The target is an IclR-ED domain-containing protein from Actinomycetes.

Target sequence: MPMHCTATGKVLLAFGPRNLVEEVLASPLERRTPHTVNAPGVLLNELARAKANGYAVEYEQTRVGYASVAIPLTGATGFTTGALSITAPTFRADVDKYAGLLAMVSHRITKTISAMRSSAGVP

Starting minibinder sequence: MIFEFNLSPDFKLSVVSLGGKARFETETKKKKRKLRLYFDGFVITITVDVEDEELEVDIEKEDD

In silico complex, binder last:
Amino acid sequence: MPMHCTATGKVLLAFGPRNLVEEVLASPLERRTPHTVNAPGVLLNELARAKANGYAVEYEQTRVGYASVAIPLTGATGFTTGALSITAPTFRADVDKYAGLLAMVSHRITKTISAMRSSAGVP
Amino acid sequence: MIFEFNLSPDFKLSVVSLGGKARFETETKKKKRKLRLYFDGFVITITVDVEDEELEVDIEKEDD
């Protein structure tokens, strides 16, 4: 899986196990499109931004004409082991809207998990 | 593990899981599509209104 250029991949790199970044950077980053970020320094900046924002955006990096937004799926233990994304054609995509929708999903997941853990006797 | 769900030509959901248990169910009724994701002991139900580009989310503990 080309984790450096998919929105789900960028989320897993930004929020997931640290060895994933090392593994991805151990090989040349494939250029899938003219827009693919395949320079390690640029990728690391994207991952830092995704971590700060809570989501990753990928604009035509995997496939020309498509954009994606992704959020981490983080379990009750606090570890991120999954990602959820929305993909749409760029000519109609509203990336900011999709980021907002996914942020709402992420927020509700986090709140629900926190509420359940609190109910289970952890103050 | 990578799963992609084409909700419409213009709207696609994708889920990736690194090693946790994850399974998916989809349902389509009229213009609404439902994705049921089983993740980390939870059932996350995402209902997509493709026409309005709206999402509804429900989360519950998996306890069947």

Every structure and binding outcome here comes from prediction, and nothing has been measured.

The first variant puts glutamate in place of both Asp10 and Asp52, in loops of the binder, and ranks about level with the starting design. Glu10 keeps the contact with target Pro89 and the salt bridge to target Arg92, so the longer acid seems to do the same job. Position 52 loses a backbone hydrogen bond to target Lys97 at no evident cost. The starting design remains the template, the best design so far, on which each new variant is built.

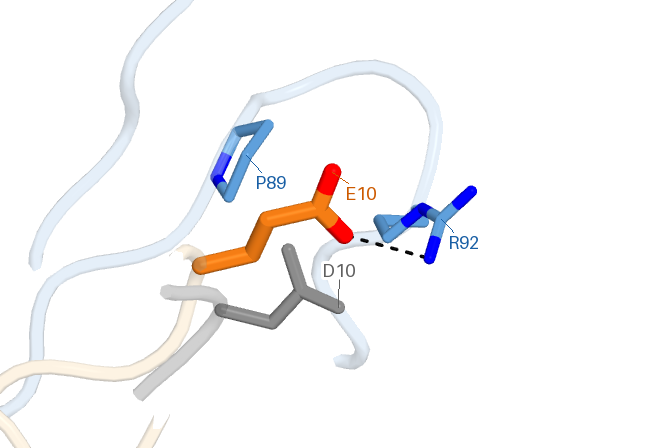
Glutamate in place of binder Asp10 beside target Pro89 and Arg92, with the old side chain gray, the new one orange and target residues blue. Only one of the repeated predictions is pictured each time, with dashes for its possible hydrogen bonds; some don't hold up in repeat predictions, and the text doesn't count them.

With tyrosine in place of Phe11 and glutamine in place of Glu53, the binder is predicted to bind about as well as before. On the second strand, Phe11 lies against target Ile86 and Tyr98. Tyrosine exchanges Ile86 for Ala88 and hydrogen-bonds to target Arg92, Asp94 and Tyr98, while neutral Gln53 gives up salt bridges to target Arg92 and Lys97. Gains and losses may cancel, and neither mutation is kept.

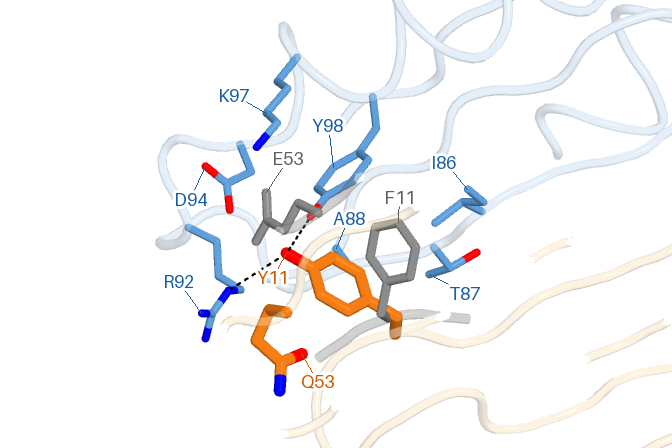
Tyrosine in place of Phe11 and glutamine in place of Glu53, with target Ile86, Arg92, Asp94, Lys97 and Tyr98.

Proline in place of Ser17 and glycine in place of Asp40 give a variant that ranks worse. From a binder loop, Asp40 rests on target Gly75 and hydrogen-bonds to the backbone of target Ala76, whereas glycine only grazes Ala76. Position 17 hardly meets the target either way, though proline could strain its strand. Either mutation might be responsible.

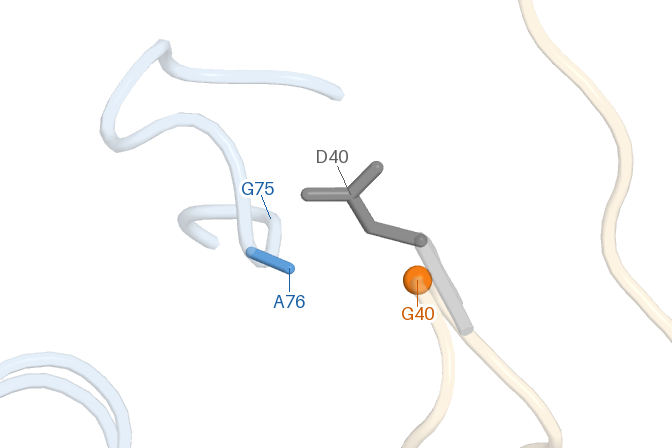
Glycine in place of Asp40, near target Gly75 and Ala76.

A binder with proline in place of Asp40 and leucine in place of Asp52 is less likely to bind, by the model. Leu52 preserves the backbone hydrogen bond to target Lys97, but Pro40 makes no lasting contact, and neighboring binder Phe39 comes away from target Leu73. Both replacements of Asp40 remove its bond to target Ala76, which suggests that this bond helps anchor the loop.

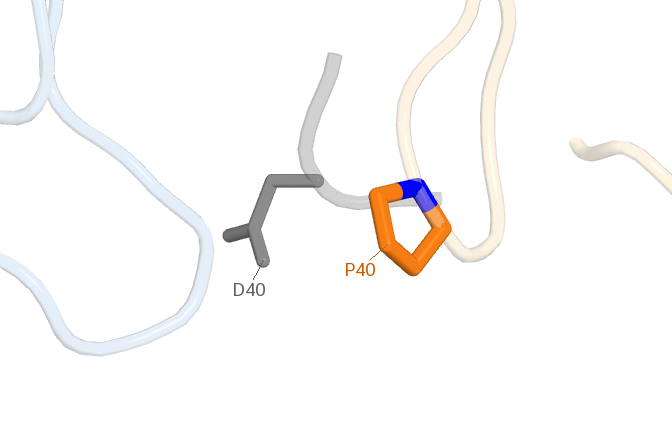
Proline in place of Asp40, with the old binder laid onto the new pose.

Next come arginine in place of Phe11, glycine in place of Lys12 and asparagine in place of Asp52, and the variant is predicted to bind worse. Arg11 loses the aromatic packing against target Ile86 and Tyr98 and brings a positive charge close to target Arg92, whose salt bridge with binder Glu53 disappears. Gly12 retains the backbone hydrogen bond to target Thr87, while Asn52 only brushes target Lys97. Repulsion and lost packing are plausible causes.

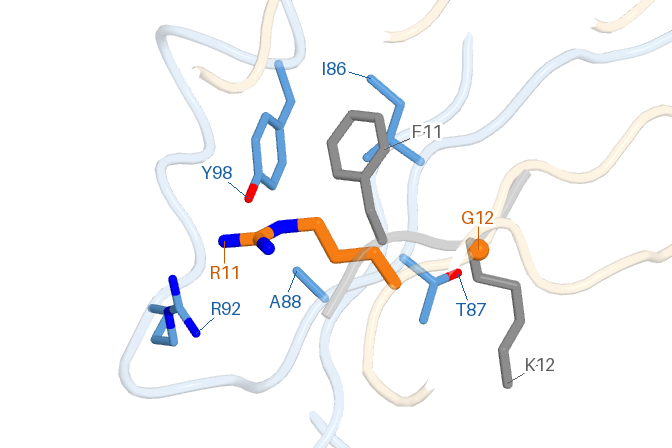
Arginine in place of Phe11 and glycine in place of Lys12, with target Ile86, Thr87, Ala88, Arg92 and Tyr98.

Pairing proline in place of Lys12 with valine in place of Ile44 ranks worse than the template. Locally, little is lost: Pro12 still has a backbone hydrogen bond with target Thr87, and Val44 still reaches target Ile109. However, target Arg92 loses both its packing with binder Asp10 and its salt bridge with binder Glu53, perhaps because the rigid proline shifts this end of the interface.

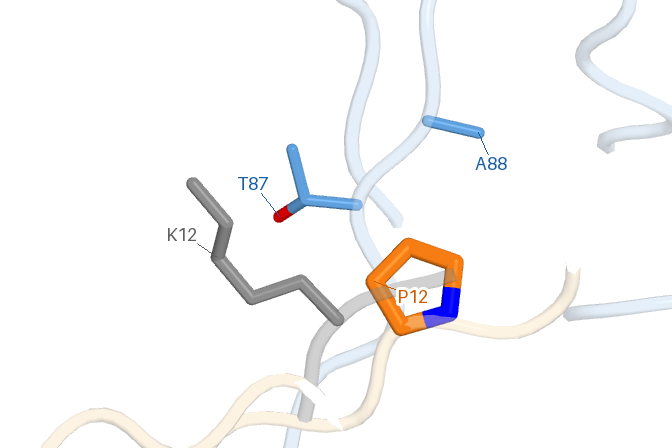
Proline in place of Lys12, beside target Thr87 and Ala88.

Phenylalanine in place of Leu13, proline in place of Glu54 and lysine in place of Leu55 make binding less likely, by the model. Phe13 meets target Ile86 as leucine does. On the binder's sixth strand, Pro54 picks up target Leu101, but Lys55 leaves that residue and finds no stable partner, and Glu53 loses its salt bridge to target Arg92. A charged side chain probably suits this hydrophobic patch poorly, and proline may also disturb the strand.

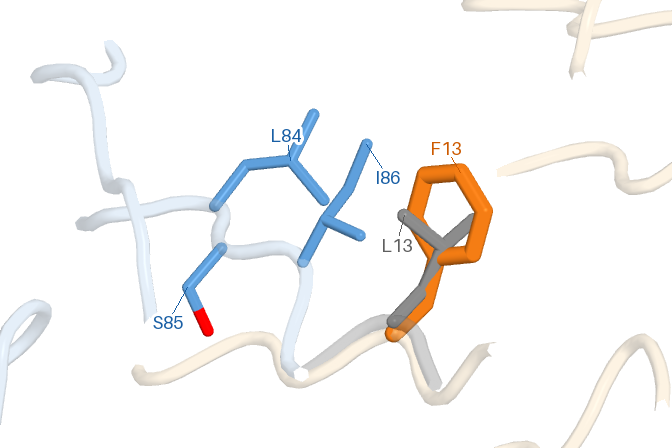
Phenylalanine in place of Leu13, with target Leu84, Ser85 and Ile86.

The variant with phenylalanine in place of Ile2, asparagine in place of Asp10 and leucine in place of Gly19 is predicted to bind better. Leu19 gives its loop a side chain to lay against target Thr81, and adjacent binder Leu18 gains target Pro17. Asn10 stays against target Pro89 and Arg92, trading the salt bridge for a backbone hydrogen bond, while Phe2 loses hold of target Met1 in this model. The added loop packing may explain the gain, though no mutation is tested alone. All three enter the template.

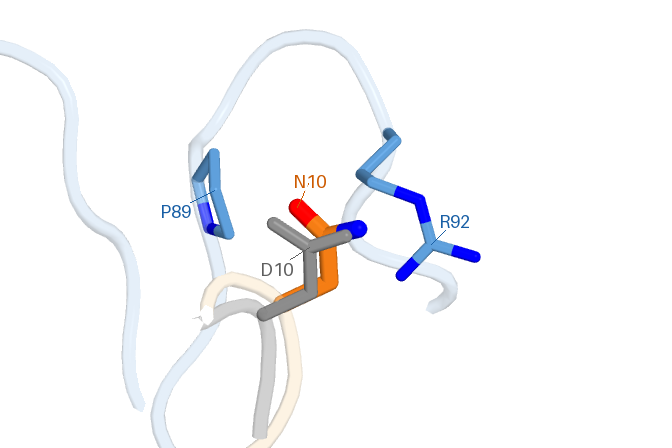
Asparagine in place of Asp10, beside target Pro89 and Arg92.

On this template, isoleucine in place of Leu13 with aspartate in place of Ser17 ranks better. Their own contacts do not explain why: Ile13 still sits on target Ile86, and Asp17 still only skims target Thr81 and Gly82. Elsewhere, binder Phe42 gains target Ile109 and binder Ile44 gains target Leu84, while binder Phe39 leaves Thr81 and Gly82. Isoleucine, being beta-branched, favors strands and may help the sheet settle differently. Both mutations are carried forward.

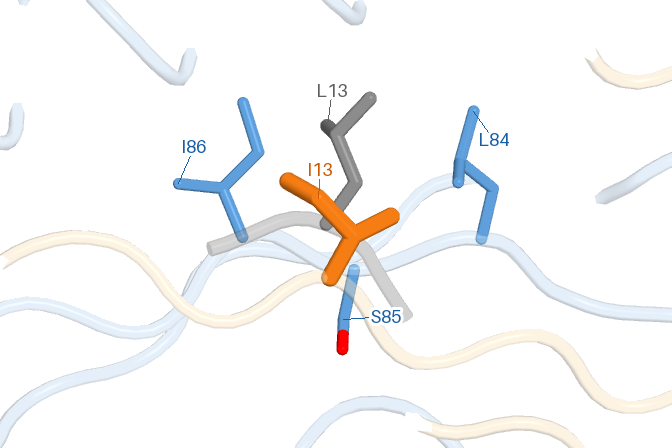
Isoleucine in place of Leu13, with target Leu84, Ser85 and Ile86.

With tyrosine in place of Leu18, serine in place of Phe39 and asparagine in place of Ile44, the design ranks far worse. In the template, Leu18 contacts target Leu12, Pro17 and Thr81, Phe39 covers target Leu73 and Thr74, and Ile44 meets target Leu84 and Val105. The variant cannot be placed reliably on the target, so its contacts are unknown. Turning two hydrophobic side chains into polar ones plausibly removes important packing.

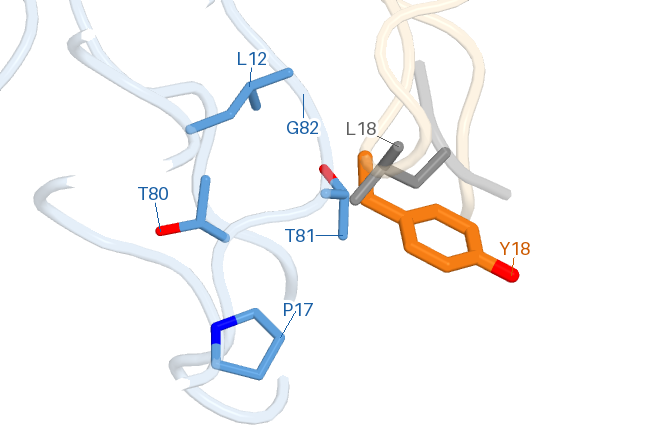
Tyrosine in place of Leu18, with target Leu12, Pro17 and Thr81.

Another variant has tyrosine in place of Ile13, glutamine in place of Leu18 and leucine in place of Ile44, and is much less likely to bind, by the model. Tyr13 stays on target Ile86. Gln18 keeps its backbone bond to target Thr81 but loses target Pro17, and Leu44 keeps target Val105 but loses target Leu84. Polarity at position 18 and shape at 13 and 44 may matter, although these modest contact changes do not fully explain so large a drop.

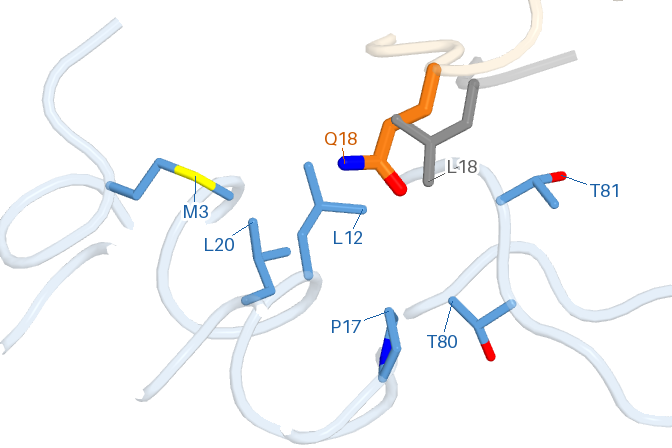
Glutamine in place of Leu18, among target Met3, Leu12, Pro17, Leu20 and Thr81.

Tyrosine in place of Lys12, tryptophan in place of Asp52 and lysine in place of Leu55 yield a design predicted to bind far worse. Tyr12 adds contact with target Tyr66, while Trp52 scarcely reaches target Arg92. Leu55 lies against target Ile86 and Tyr98 in this template, and lysine keeps only Tyr98, adding a hydrogen bond to it. Both variants carrying Lys55 fall behind, which points to a hydrophobic preference there without proving it.

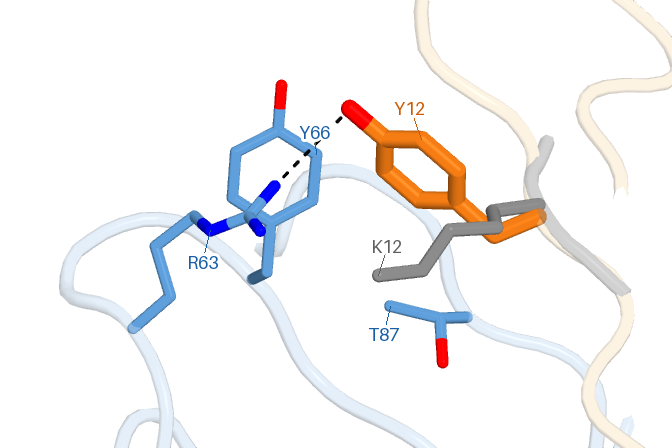
Tyrosine in place of Lys12, near target Arg63, Tyr66 and Thr87.

Combining proline in place of Ser14, glutamine in place of Leu18 and threonine in place of Ile59 ranks far worse. No trustworthy arrangement of the complex emerges, leaving only the old contacts as clues. Binder Ser14 pairs its backbone with target Ser85, and proline, lacking an amide hydrogen, could disrupt that pairing. The other mutations add polarity where Leu18 meets target Leu12 and Pro17 and where Ile59 meets target Val105, Arg108 and Ile109.

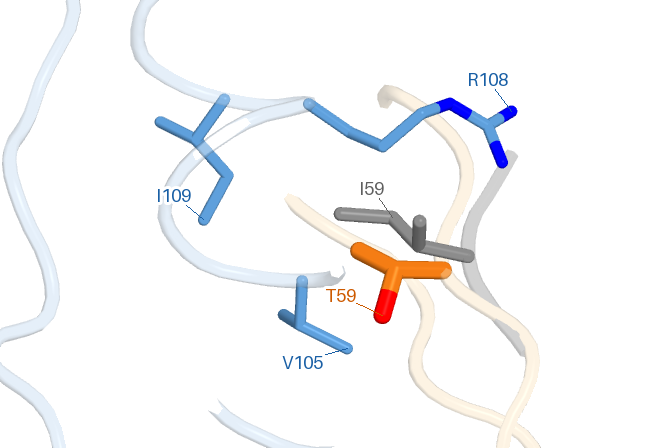
Threonine in place of Ile59, with the variant laid onto the earlier design's pose beside target Val105, Arg108 and Ile109.

A single mutation, glutamate in place of Leu37, makes the design much less likely to bind, by the model. Leu37, on the binder's fourth strand, makes only glancing contact with target Leu73 and Leu84, yet the variant has no dependable docked position. A charge beside these leucines may be costly to bury, or it may upset the binder's own fold. A residue with little direct contact is not necessarily free to change.

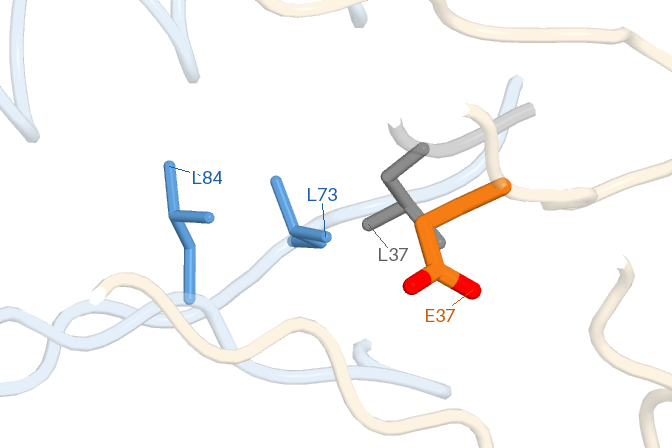
Glutamate in place of Leu37, near target Leu73 and Leu84.

On the same strand, tryptophan in place of Phe39 is predicted to bind better. The larger ring keeps target Leu73 and Thr74 and extends to target Gly75 and Ile109, spanning a strand and a helix. Filling this space appears to outweigh contacts lost elsewhere, including binder Leu18 with target Leu12 and binder Ile46 with target Leu84. Because it is the only mutation, Trp39 earns the credit, and it joins the template.

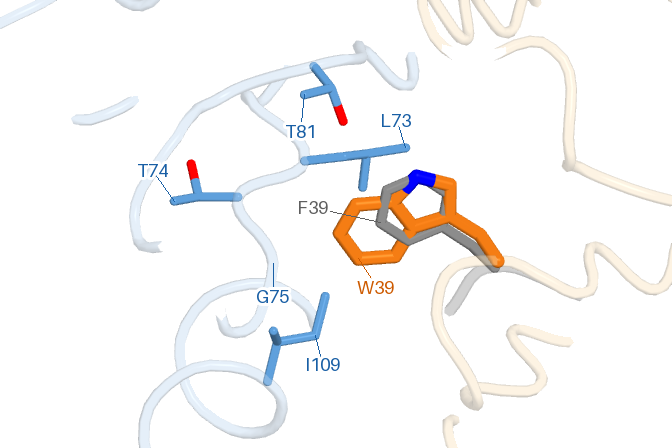
Tryptophan in place of Phe39, with target Leu73, Thr74, Gly75, Thr81 and Ile109.

With tyrosine in place of Ile44 and valine in place of Ile59, the variant ranks worse. Tyr44 leaves target Leu84 and Val105 for Leu73 and Ile109, and hydrogen-bonds to the backbone of target Thr74. The shorter Val59 keeps target Ile109 and gains Thr112 but loses Val105 and Arg108, while binder Ile13 slips off target Ile86. The new hydrogen bond apparently does not make up for the rearranged packing, and the template stands.

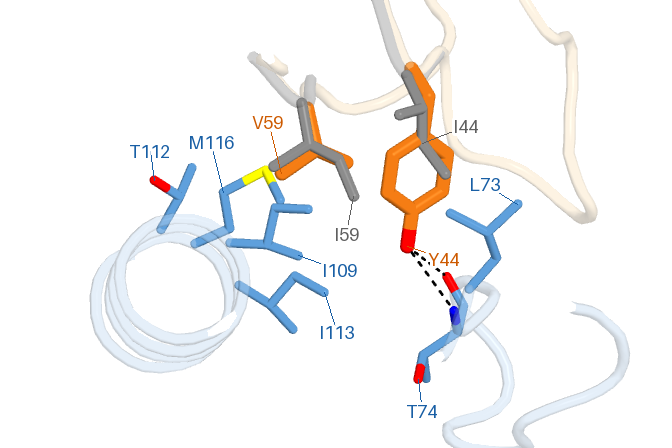
Tyrosine in place of Ile44 and valine in place of Ile59, with the old binder laid onto the new pose near target Leu73, Thr74, Ile109 and Thr112.

The best design overall is the template carrying Phe2, Asn10, Ile13, Asp17, Leu19 and Trp39. It ranks far better than the starting design, and its interface is predicted with confidence.

Final binder sequence: MFFEFNLSPNFKISVVDLLGKARFETETKKKKRKLRLYWDGFVITITVDVEDEELEVDIEKEDD

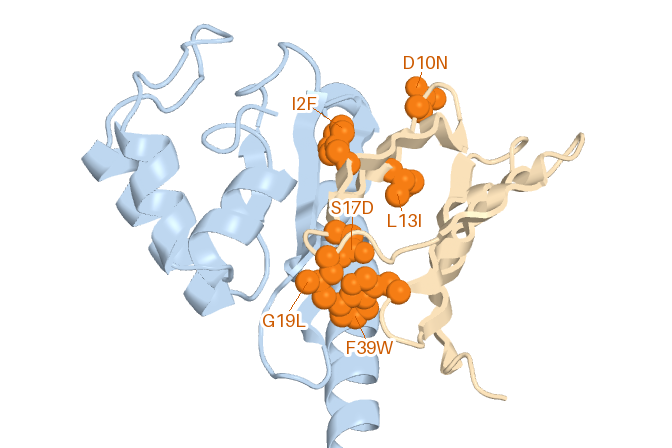
The whole final complex, with the target pale blue, the binder pale orange and the side chains that differ from the start as orange spheres.

Against this target, the predictions favor a binder strand that pairs with the target's own, with backbone hydrogen bonds from binder positions 12, 14, 16 and 18 to target Thr87, Ser85, Ala83 and Thr81. At one end they favor an aromatic residue at binder position 11, against target Tyr98, with an acid or asparagine accepted at 10. At the other they favor leucines at 18 and 19, around target Pro17 and Thr81.

Across the rest of the binder's sheet, they favor hydrophobic side chains that fit closely. The clearest case is tryptophan at 39, reaching target Leu73 and Ile109. Isoleucines at binder positions 13, 44 and 59 and leucines at 37 and 55 complete that face, while Asp40 hydrogen-bonds to target Ala76, and Glu54 and Asp58 form salt bridges with target Lys97 and Arg108.

The predictions strongly disfavor glutamate at binder position 37. Less certainly, since these mutations come in combinations, they argue against arginine at 11, lysine at 55, polar residues at 18, 39, 44 or 59, replacing Asp40, and prolines in the strands that meet the target.